Residue replacements in an 88-residue minibinder against a DUF503 domain-containing protein

The target, a DUF503 domain-containing protein from Candidatus Cryosericum hinesii, presents a mixed chemical problem. One part of the site is a β-strand (Ile84 to Phe92) whose backbone can hydrogen-bond with a partner strand. Beside it lies a helix carrying the acidic residues Glu74 and Glu78, and a third part combines the nonpolar Met11 and Pro13 with the acidic Asp50. A binder must therefore pair with a strand, answer negative charge and cover nonpolar surface at once. All structures here are computer models, and every statement about binding derives from scores computed on them, not from measurement.

Target sequence: MTIGLLVLTLMVPGSRSLKDKRSVLLPLFSRIRRSFNVSIGEVGDRDKRDQAVVAIVGVNSDKAQCNTTLLAIEHEVEAAEDLILSDFSVQFL

Starting binder sequence: MITFEIREIEDGIALILRSGDYAAVFVKRNGYLRIVLGPEDLVVEEDGSLRTDRPLTSDLPRETIRALKRLRRRMRRIVRRELRRRAR

The predicted pose of the binder on its target:
Amino acid sequence: MTIGLLVLTLMVPGSRSLKDKRSVLLPLFSRIRRSFNVSIGEVGDRDKRDQAVVAIVGVNSDKAQCNTTLLAIEHEVEAAEDLILSDFSVQFL
Amino acid sequence: MITFEIREIEDGIALILRSGDYAAVFVKRNGYLRIVLGPEDLVVEEDGSLRTDRPLTSDLPRETIRALKRLRRRMRRIVRRELRRRAR
């Protein structure tokens, strides 16, 4: 059993309000939840209009599968046009 | 100009890619992976922690945003190749 923890820092350029930030983040969270068997939520910088810290947690039977899933999530986040992934870390618990 | 460096750190390695005013750093340690974008003064310490005097802010020009995304994509490709080699 492998538990993977992703911590992301996302910059949302052009976001002028918490509402603007959420309009970018919530569709991204929905896409990730649909595509991967993970839990995702904003865990930091919640009071900032243009930045967020996001945590993603997944469970897999082996570390290689966990790595593949987490890197695919990183790719999905990096591809989003309206944000910058400025810090990405993964840890196995 | 683009520069690339591999540095040994405690229990791992760091890959540093610098381009113009910006850097991308990959850190791999046992059980831990990280990719960080920052300014060109981004430094990896021996313990794998990262330091900069001028962290990125989100009020960057559109051209700078594009350059950072390109730099991160380049680092991701390097990381994917490195991870494939080690999985063999």

In the starting model, binder strand residues 32–37 run along the target strand, with backbone hydrogen bonds from Leu33, Ile35 and Leu37 to target Val90, Phe88 and Ser86. Binder loop residues Leu56 and Ser58 lie near target Met11 and Asp50. The binder helix contributes Ile65, against target Pro13 and Ile84, and the basic residues Lys69, Arg72 and Arg76. Each mutant below is compared with the parent, meaning the best design so far.

1. Against the target, the Ile35→Met mutant is predicted to perform better than the parent. Residue 35 sits mid-strand in the binder, where isoleucine contributes only a backbone hydrogen bond to target Phe88. Methionine keeps that bond and adds side-chain contact with Phe88, while neighboring binder Val36 gains contact with target Asp87. A plausible reason is that the long, nonpolar methionine side chain suits an aromatic neighbor. Met35 is carried into the parent.

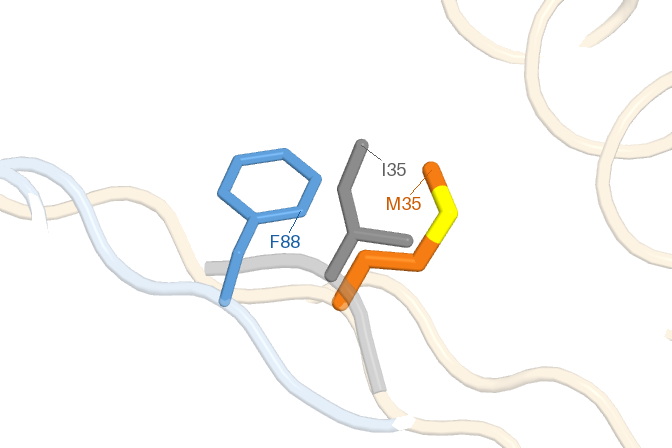
Close-up of Ile35→Met beside target Phe88, with the old side chain in gray, the new one in orange and the target residue in blue. Each close-up shows one of several predicted models, with close polar atoms joined by dashes; the text counts only contacts that most of the models share.

2. Leu37→Asn is predicted to weaken binding severely. In the parent, binder Leu37 lies at the end of the paired strand segment, sharing a backbone hydrogen bond with target Ser86 and touching it with its side chain. With asparagine the model no longer settles on a reliable placement, so no contacts can be compared. The exchange of a nonpolar side chain for a polar one is the likely cause. The parent is unchanged.

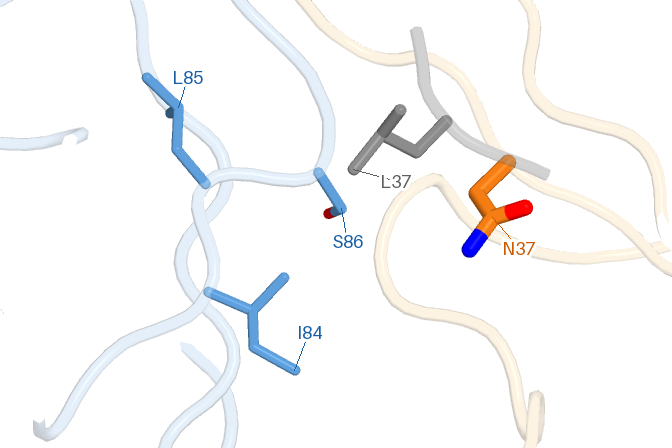
Close-up of Leu37→Asn, laid onto the earlier design's pose, with target Ile84, Leu85 and Ser86.

3. The Arg76→Glu mutant should, by prediction, bind the target about as well as the parent. Binder Arg76, on the helix, forms a salt bridge with target Glu74 and rests against His75. Glutamate instead places negative charge near target Glu74 and Glu78, which would ordinarily be unfavorable. Binder Tyr32 gains contact with target Gln91, but whether this offsets the lost salt bridge cannot be told from the contacts. The parent is kept.

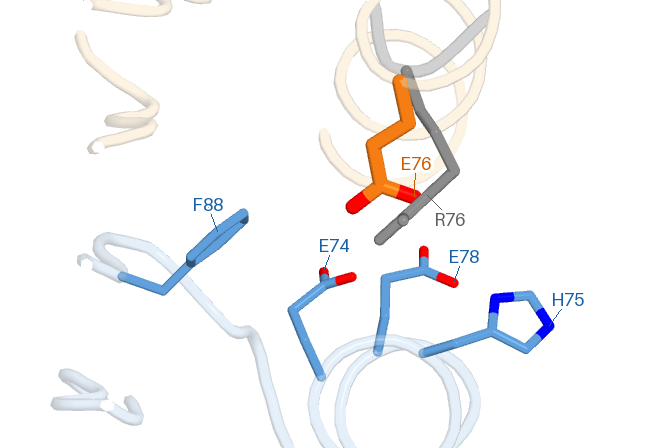
Close-up of Arg76→Glu with target Glu74, His75, Glu78 and Phe88.

4. Against the target, the Met35→Arg mutant is predicted to perform far worse than the parent. Met35 offers a backbone hydrogen bond and side-chain contact to target Phe88. Arginine leaves the complex without a dependable modeled arrangement, so the contacts cannot show what fails. Positive charge in place of a nonpolar side chain may be poorly suited to this mid-strand position. Met35 stays in the parent.

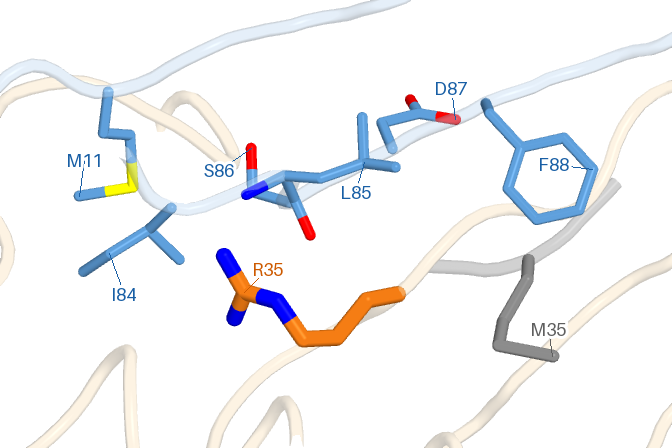
Close-up of Met35→Arg, laid onto the earlier design's pose, with target Met11, Ile84, Leu85, Ser86, Asp87 and Phe88.

5. Tyr32→Lys has no appreciable predicted effect on binding. Binder Tyr32, at the start of the paired strand segment, touches target Ser89. Lysine reaches Gln91 instead, and binder Arg72 loses its hydrogen bond to the backbone of target Leu85. One modest contact replaces another, which suggests that an aromatic ring is not essential here. The replacement is not carried forward.

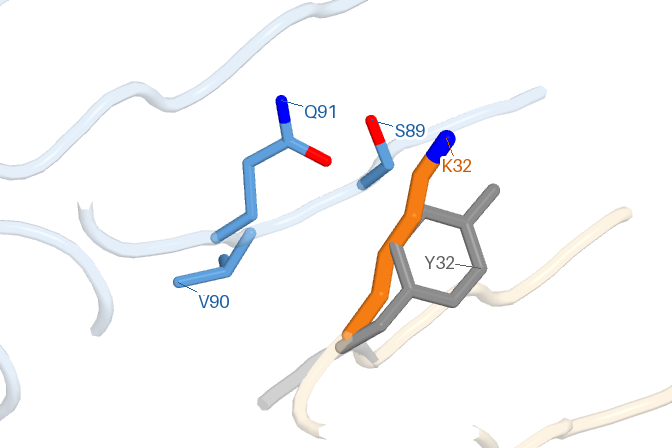
Close-up of Tyr32→Lys with target Ser89, Val90 and Gln91.

6. The Leu56→Tyr mutant should, according to the model, bind the target less tightly than the parent. Binder Leu56 belongs to the loop before the helix and covers target Met11. Tyrosine still touches Met11, so the listed contacts do not account for the loss. The larger, partly polar ring may simply fit less well than leucine. The parent retains Leu56.

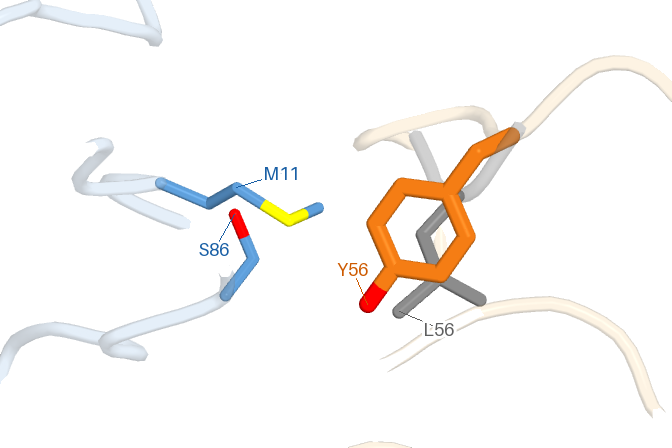
Close-up of Leu56→Tyr with target Met11 and Ser86.

7. Against the target, the Ser58→Lys mutant is predicted to perform worse than the parent. Ser58, in the same binder loop, is a small residue in contact with target Met11 and Asp50. Lysine keeps contact with Asp50 but loses Met11. Its positive charge should suit an acidic neighbor, so the greater size of the side chain is the more likely problem. Ser58 remains.

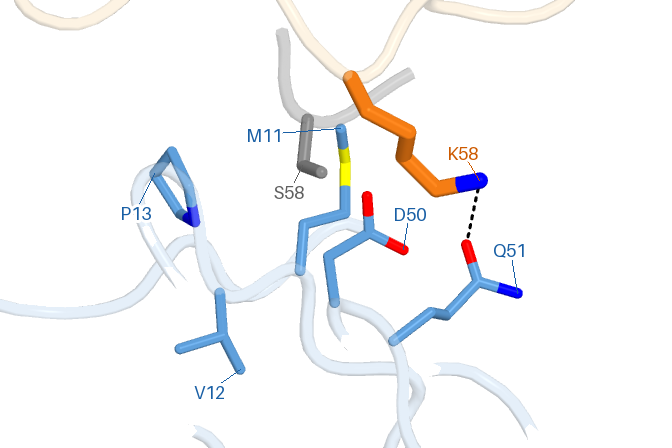
Close-up of Ser58→Lys with target Met11, Val12, Pro13, Asp50 and Gln51.

8. Leu56→Ser is predicted to weaken binding. The contact between binder Leu56 and target Met11 disappears, and serine makes only a marginal approach to target Gln51. Binder Arg72 gains a salt bridge with target Glu78, yet the prediction still falls. Serine is probably too small and too polar to replace leucine's nonpolar cover over Met11. The parent again keeps Leu56.

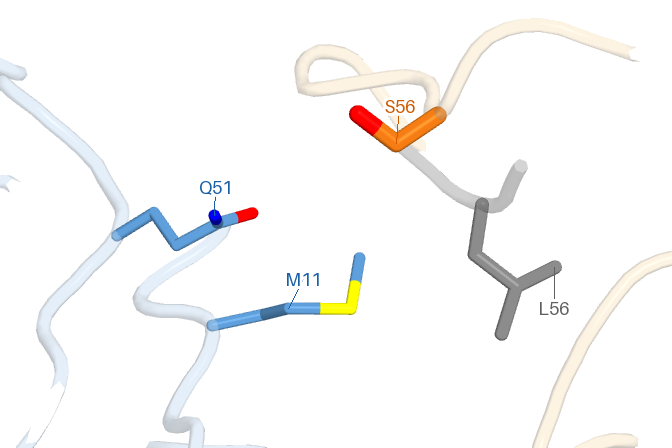
Close-up of Leu56→Ser with target Met11 and Gln51.

9. The Arg34→Gln mutant should, by prediction, bind the target far less tightly than the parent. Binder Arg34, on the paired strand, forms a salt bridge with target Asp87 and also touches Ser89. Glutamine is polar but uncharged, so it cannot form that salt bridge, and the modeled complex loses its well-defined arrangement. Loss of the positive charge opposite Asp87 is the likely reason. Arg34 stays.

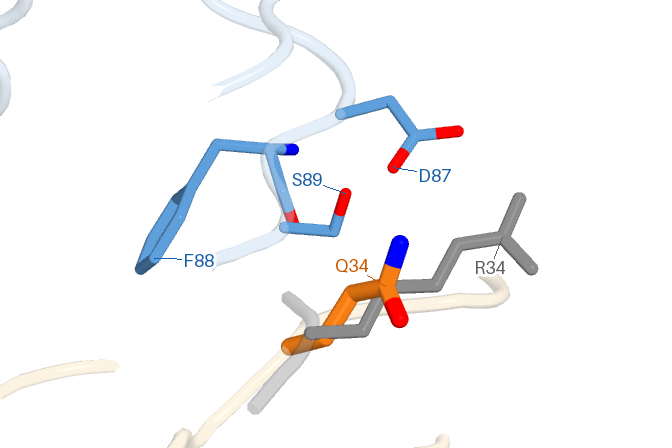
Close-up of Arg34→Gln, laid onto the earlier design's pose, with target Asp87, Phe88 and Ser89.

10. Against the target, the Leu37→Ser mutant is predicted to perform far worse than the parent. As with asparagine at this position, the model gives no trustworthy placement, and the parent's contacts with target Ser86 cannot be traced. Serine is small and polar, so the result again points to a need for leucine's nonpolar bulk at the end of the segment. The parent is unchanged.

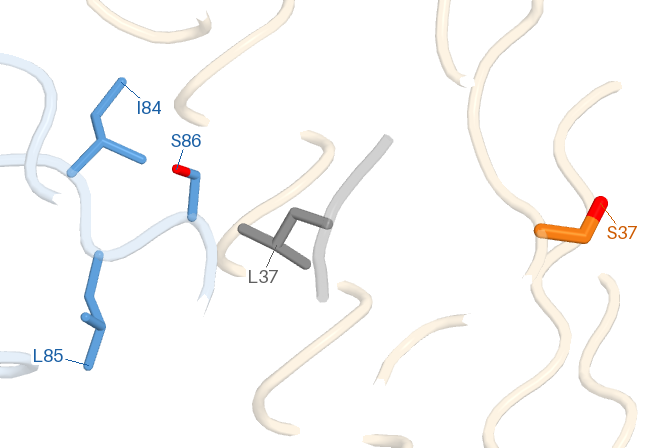
Close-up of Leu37→Ser, laid onto the earlier design's pose, with target Ile84, Leu85 and Ser86.

11. Met35→Glu has little predicted effect on binding. Glutamate preserves both the backbone hydrogen bond to target Phe88 and the side-chain contact with it. Elsewhere, binder Tyr32 touches target Gln91 and binder Arg72 forms a salt bridge with target Glu78. Position 35 thus appears to accept a negative charge although arginine fares badly there; the contacts do not explain the difference. Met35 is retained.

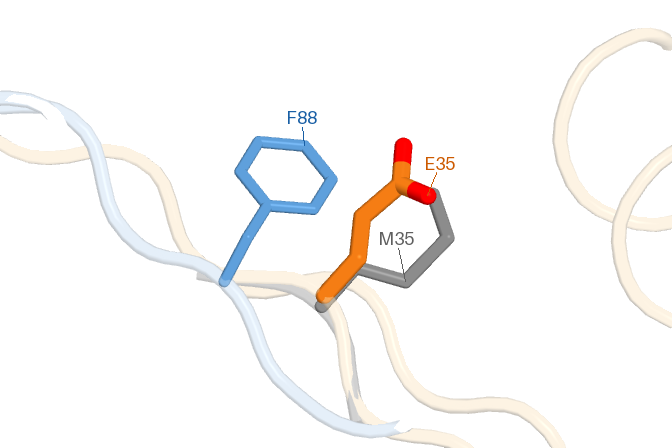
Close-up of Met35→Glu with target Phe88.

12. The Ser58→Thr mutant should, in the model's estimate, bind the target as well as the parent. Threonine maintains contact with target Met11 and Asp50 and adds a hydrogen bond to Asp50. It is only slightly larger than serine and also carries a hydroxyl group, which probably explains why it is tolerated. The extra hydrogen bond brings no clear predicted gain, and Ser58 stays in the parent.

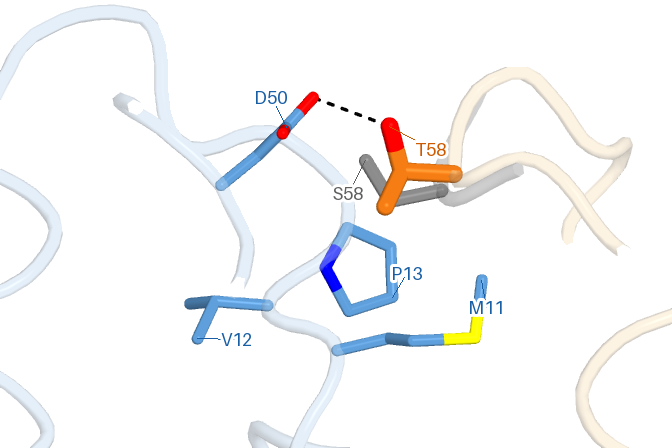
Close-up of Ser58→Thr with target Met11, Val12, Pro13 and Asp50.

13. Against the target, the Tyr32→Val mutant is predicted to perform on par with the parent. Contact moves from target Ser89 to Gln91, as it does with lysine. Aromatic, charged and small nonpolar side chains therefore score alike at binder position 32, which suggests that this edge of the interface is undemanding. Tyr32 is kept.

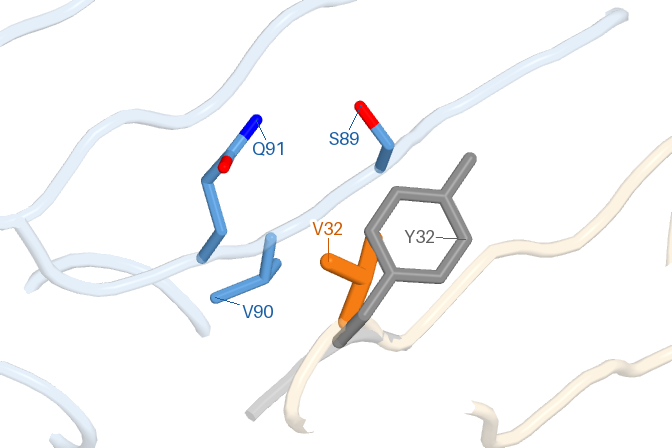
Close-up of Tyr32→Val with target Ser89, Val90 and Gln91.

14. Ser58→Leu is predicted to weaken binding. Leucine holds the contacts with target Met11 and Asp50 and adds one with Gln51, so contact alone does not explain the decline. Like lysine, leucine is much bulkier than serine or threonine, and excess size is a reasonable inference. Ser58 remains in the parent.

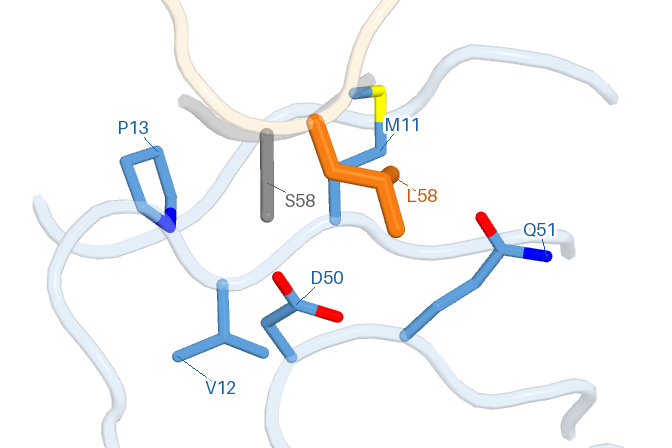
Close-up of Ser58→Leu with target Met11, Val12, Pro13, Asp50 and Gln51.

15. The Arg73→Glu mutant should, by prediction, bind the target about as well as the parent. Binder Arg73, on the helix, has only a slight contact with target Glu78. Glutamate puts like charge near Glu78, but binder Arg72 gains a salt bridge with that same residue and binder Leu33 touches target Val90. These gains may offset the repulsion. The parent keeps Arg73.

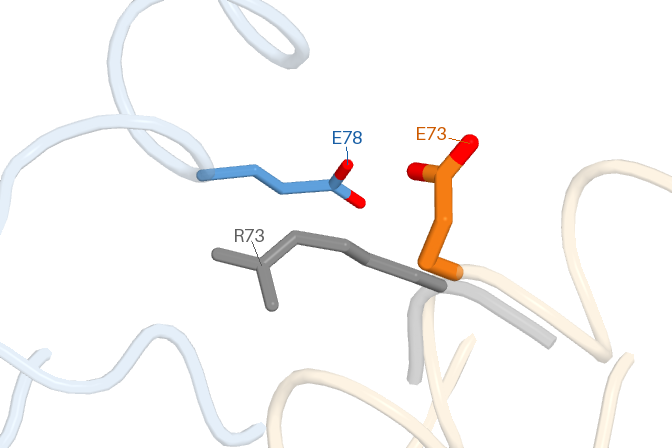
Close-up of Arg73→Glu with target Glu78.

16. Against the target, the Arg76→Ala mutant is predicted to perform about as well as the parent. Alanine removes the salt bridge with target Glu74 and the contact with His75, leaving no lasting contact of its own, while binder Tyr32 gains contact with target Gln91. Together with the glutamate mutant, this suggests that the Arg76 salt bridge adds little to predicted binding. Arg76 nevertheless stays.

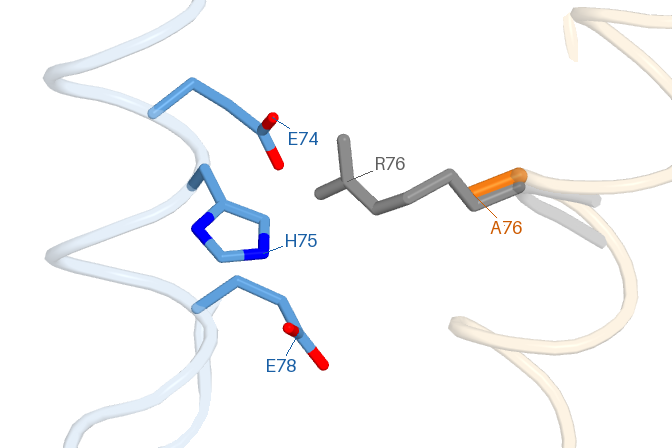
Close-up of Arg76→Ala with target Glu74, His75 and Glu78.

17. Arg72→His is predicted to improve binding. Binder Arg72, central on the helix, forms a salt bridge with target Glu74, a hydrogen bond to the backbone of Leu85, and contacts with Glu78, Leu85 and Phe88. Histidine keeps those three contacts and a hydrogen bond to Glu74, but gives up the one to Leu85. Nearby, binder Lys69 gains a hydrogen bond to the backbone of target Glu78 and contact with Glu81, and binder Arg73 now rests against Glu78. The smaller histidine may leave these basic neighbors more room. His72 joins the parent.

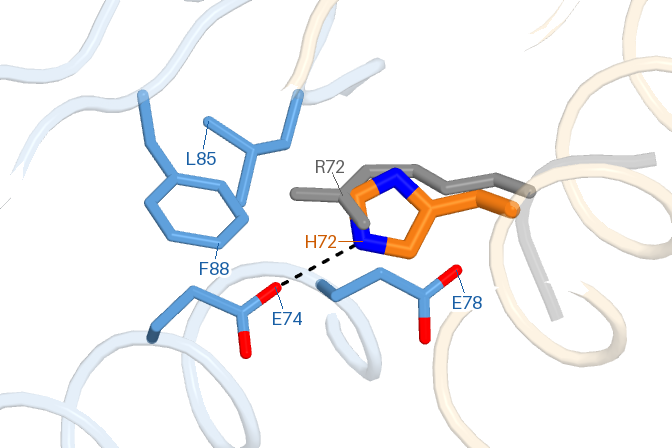
Close-up of Arg72→His with target Glu74, Glu78, Leu85 and Phe88.

The best design overall is this last mutant, which combines Ile35→Met and Arg72→His. It is predicted to bind far better than the starting design, and its modeled interface is well defined.

Final binder sequence: MITFEIREIEDGIALILRSGDYAAVFVKRNGYLRMVLGPEDLVVEEDGSLRTDRPLTSDLPRETIRALKRLHRRMRRIVRRELRRRAR

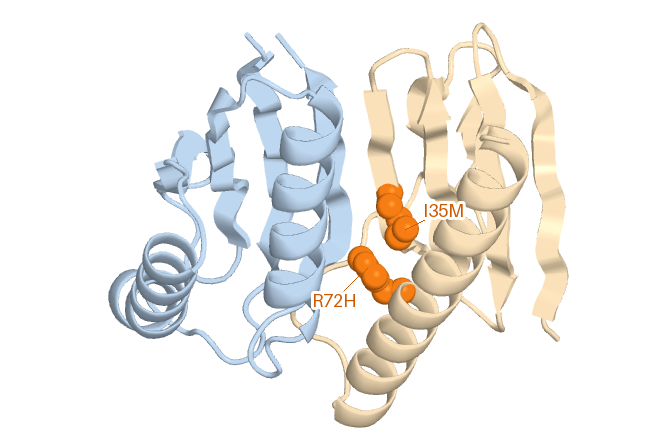
The whole final complex, with the target in pale blue, the binder in pale orange and the side chains that differ from the start as orange spheres.

Taken together, the predictions favor a binder that pairs its strand with target residues Ser86 to Val90 and sets a basic helix beside the acidic one. On the strand, binder position 34 calls for a positive charge opposite target Asp87, and position 37 for a nonpolar side chain such as leucine; small polar residues there are best avoided. Position 35 favors methionine against target Phe88, tolerates glutamate and should not carry arginine. Position 32 is permissive.

In the loop, position 56 favors leucine over target Met11, with both serine and tyrosine predicted to be worse. Position 58 wants a small hydroxyl-bearing residue, serine or threonine, near Met11 and Asp50, not a bulky one.

On the helix, histidine is favored at position 72, where it meets target Glu74, Glu78, Leu85 and Phe88. Positions 73 and 76 tolerate loss of their positive charge, although both were examined only while arginine occupied position 72. Binder Leu33, Ile65 and Lys69 also make contacts in the final model, but no replacement examines them directly, so their importance remains open.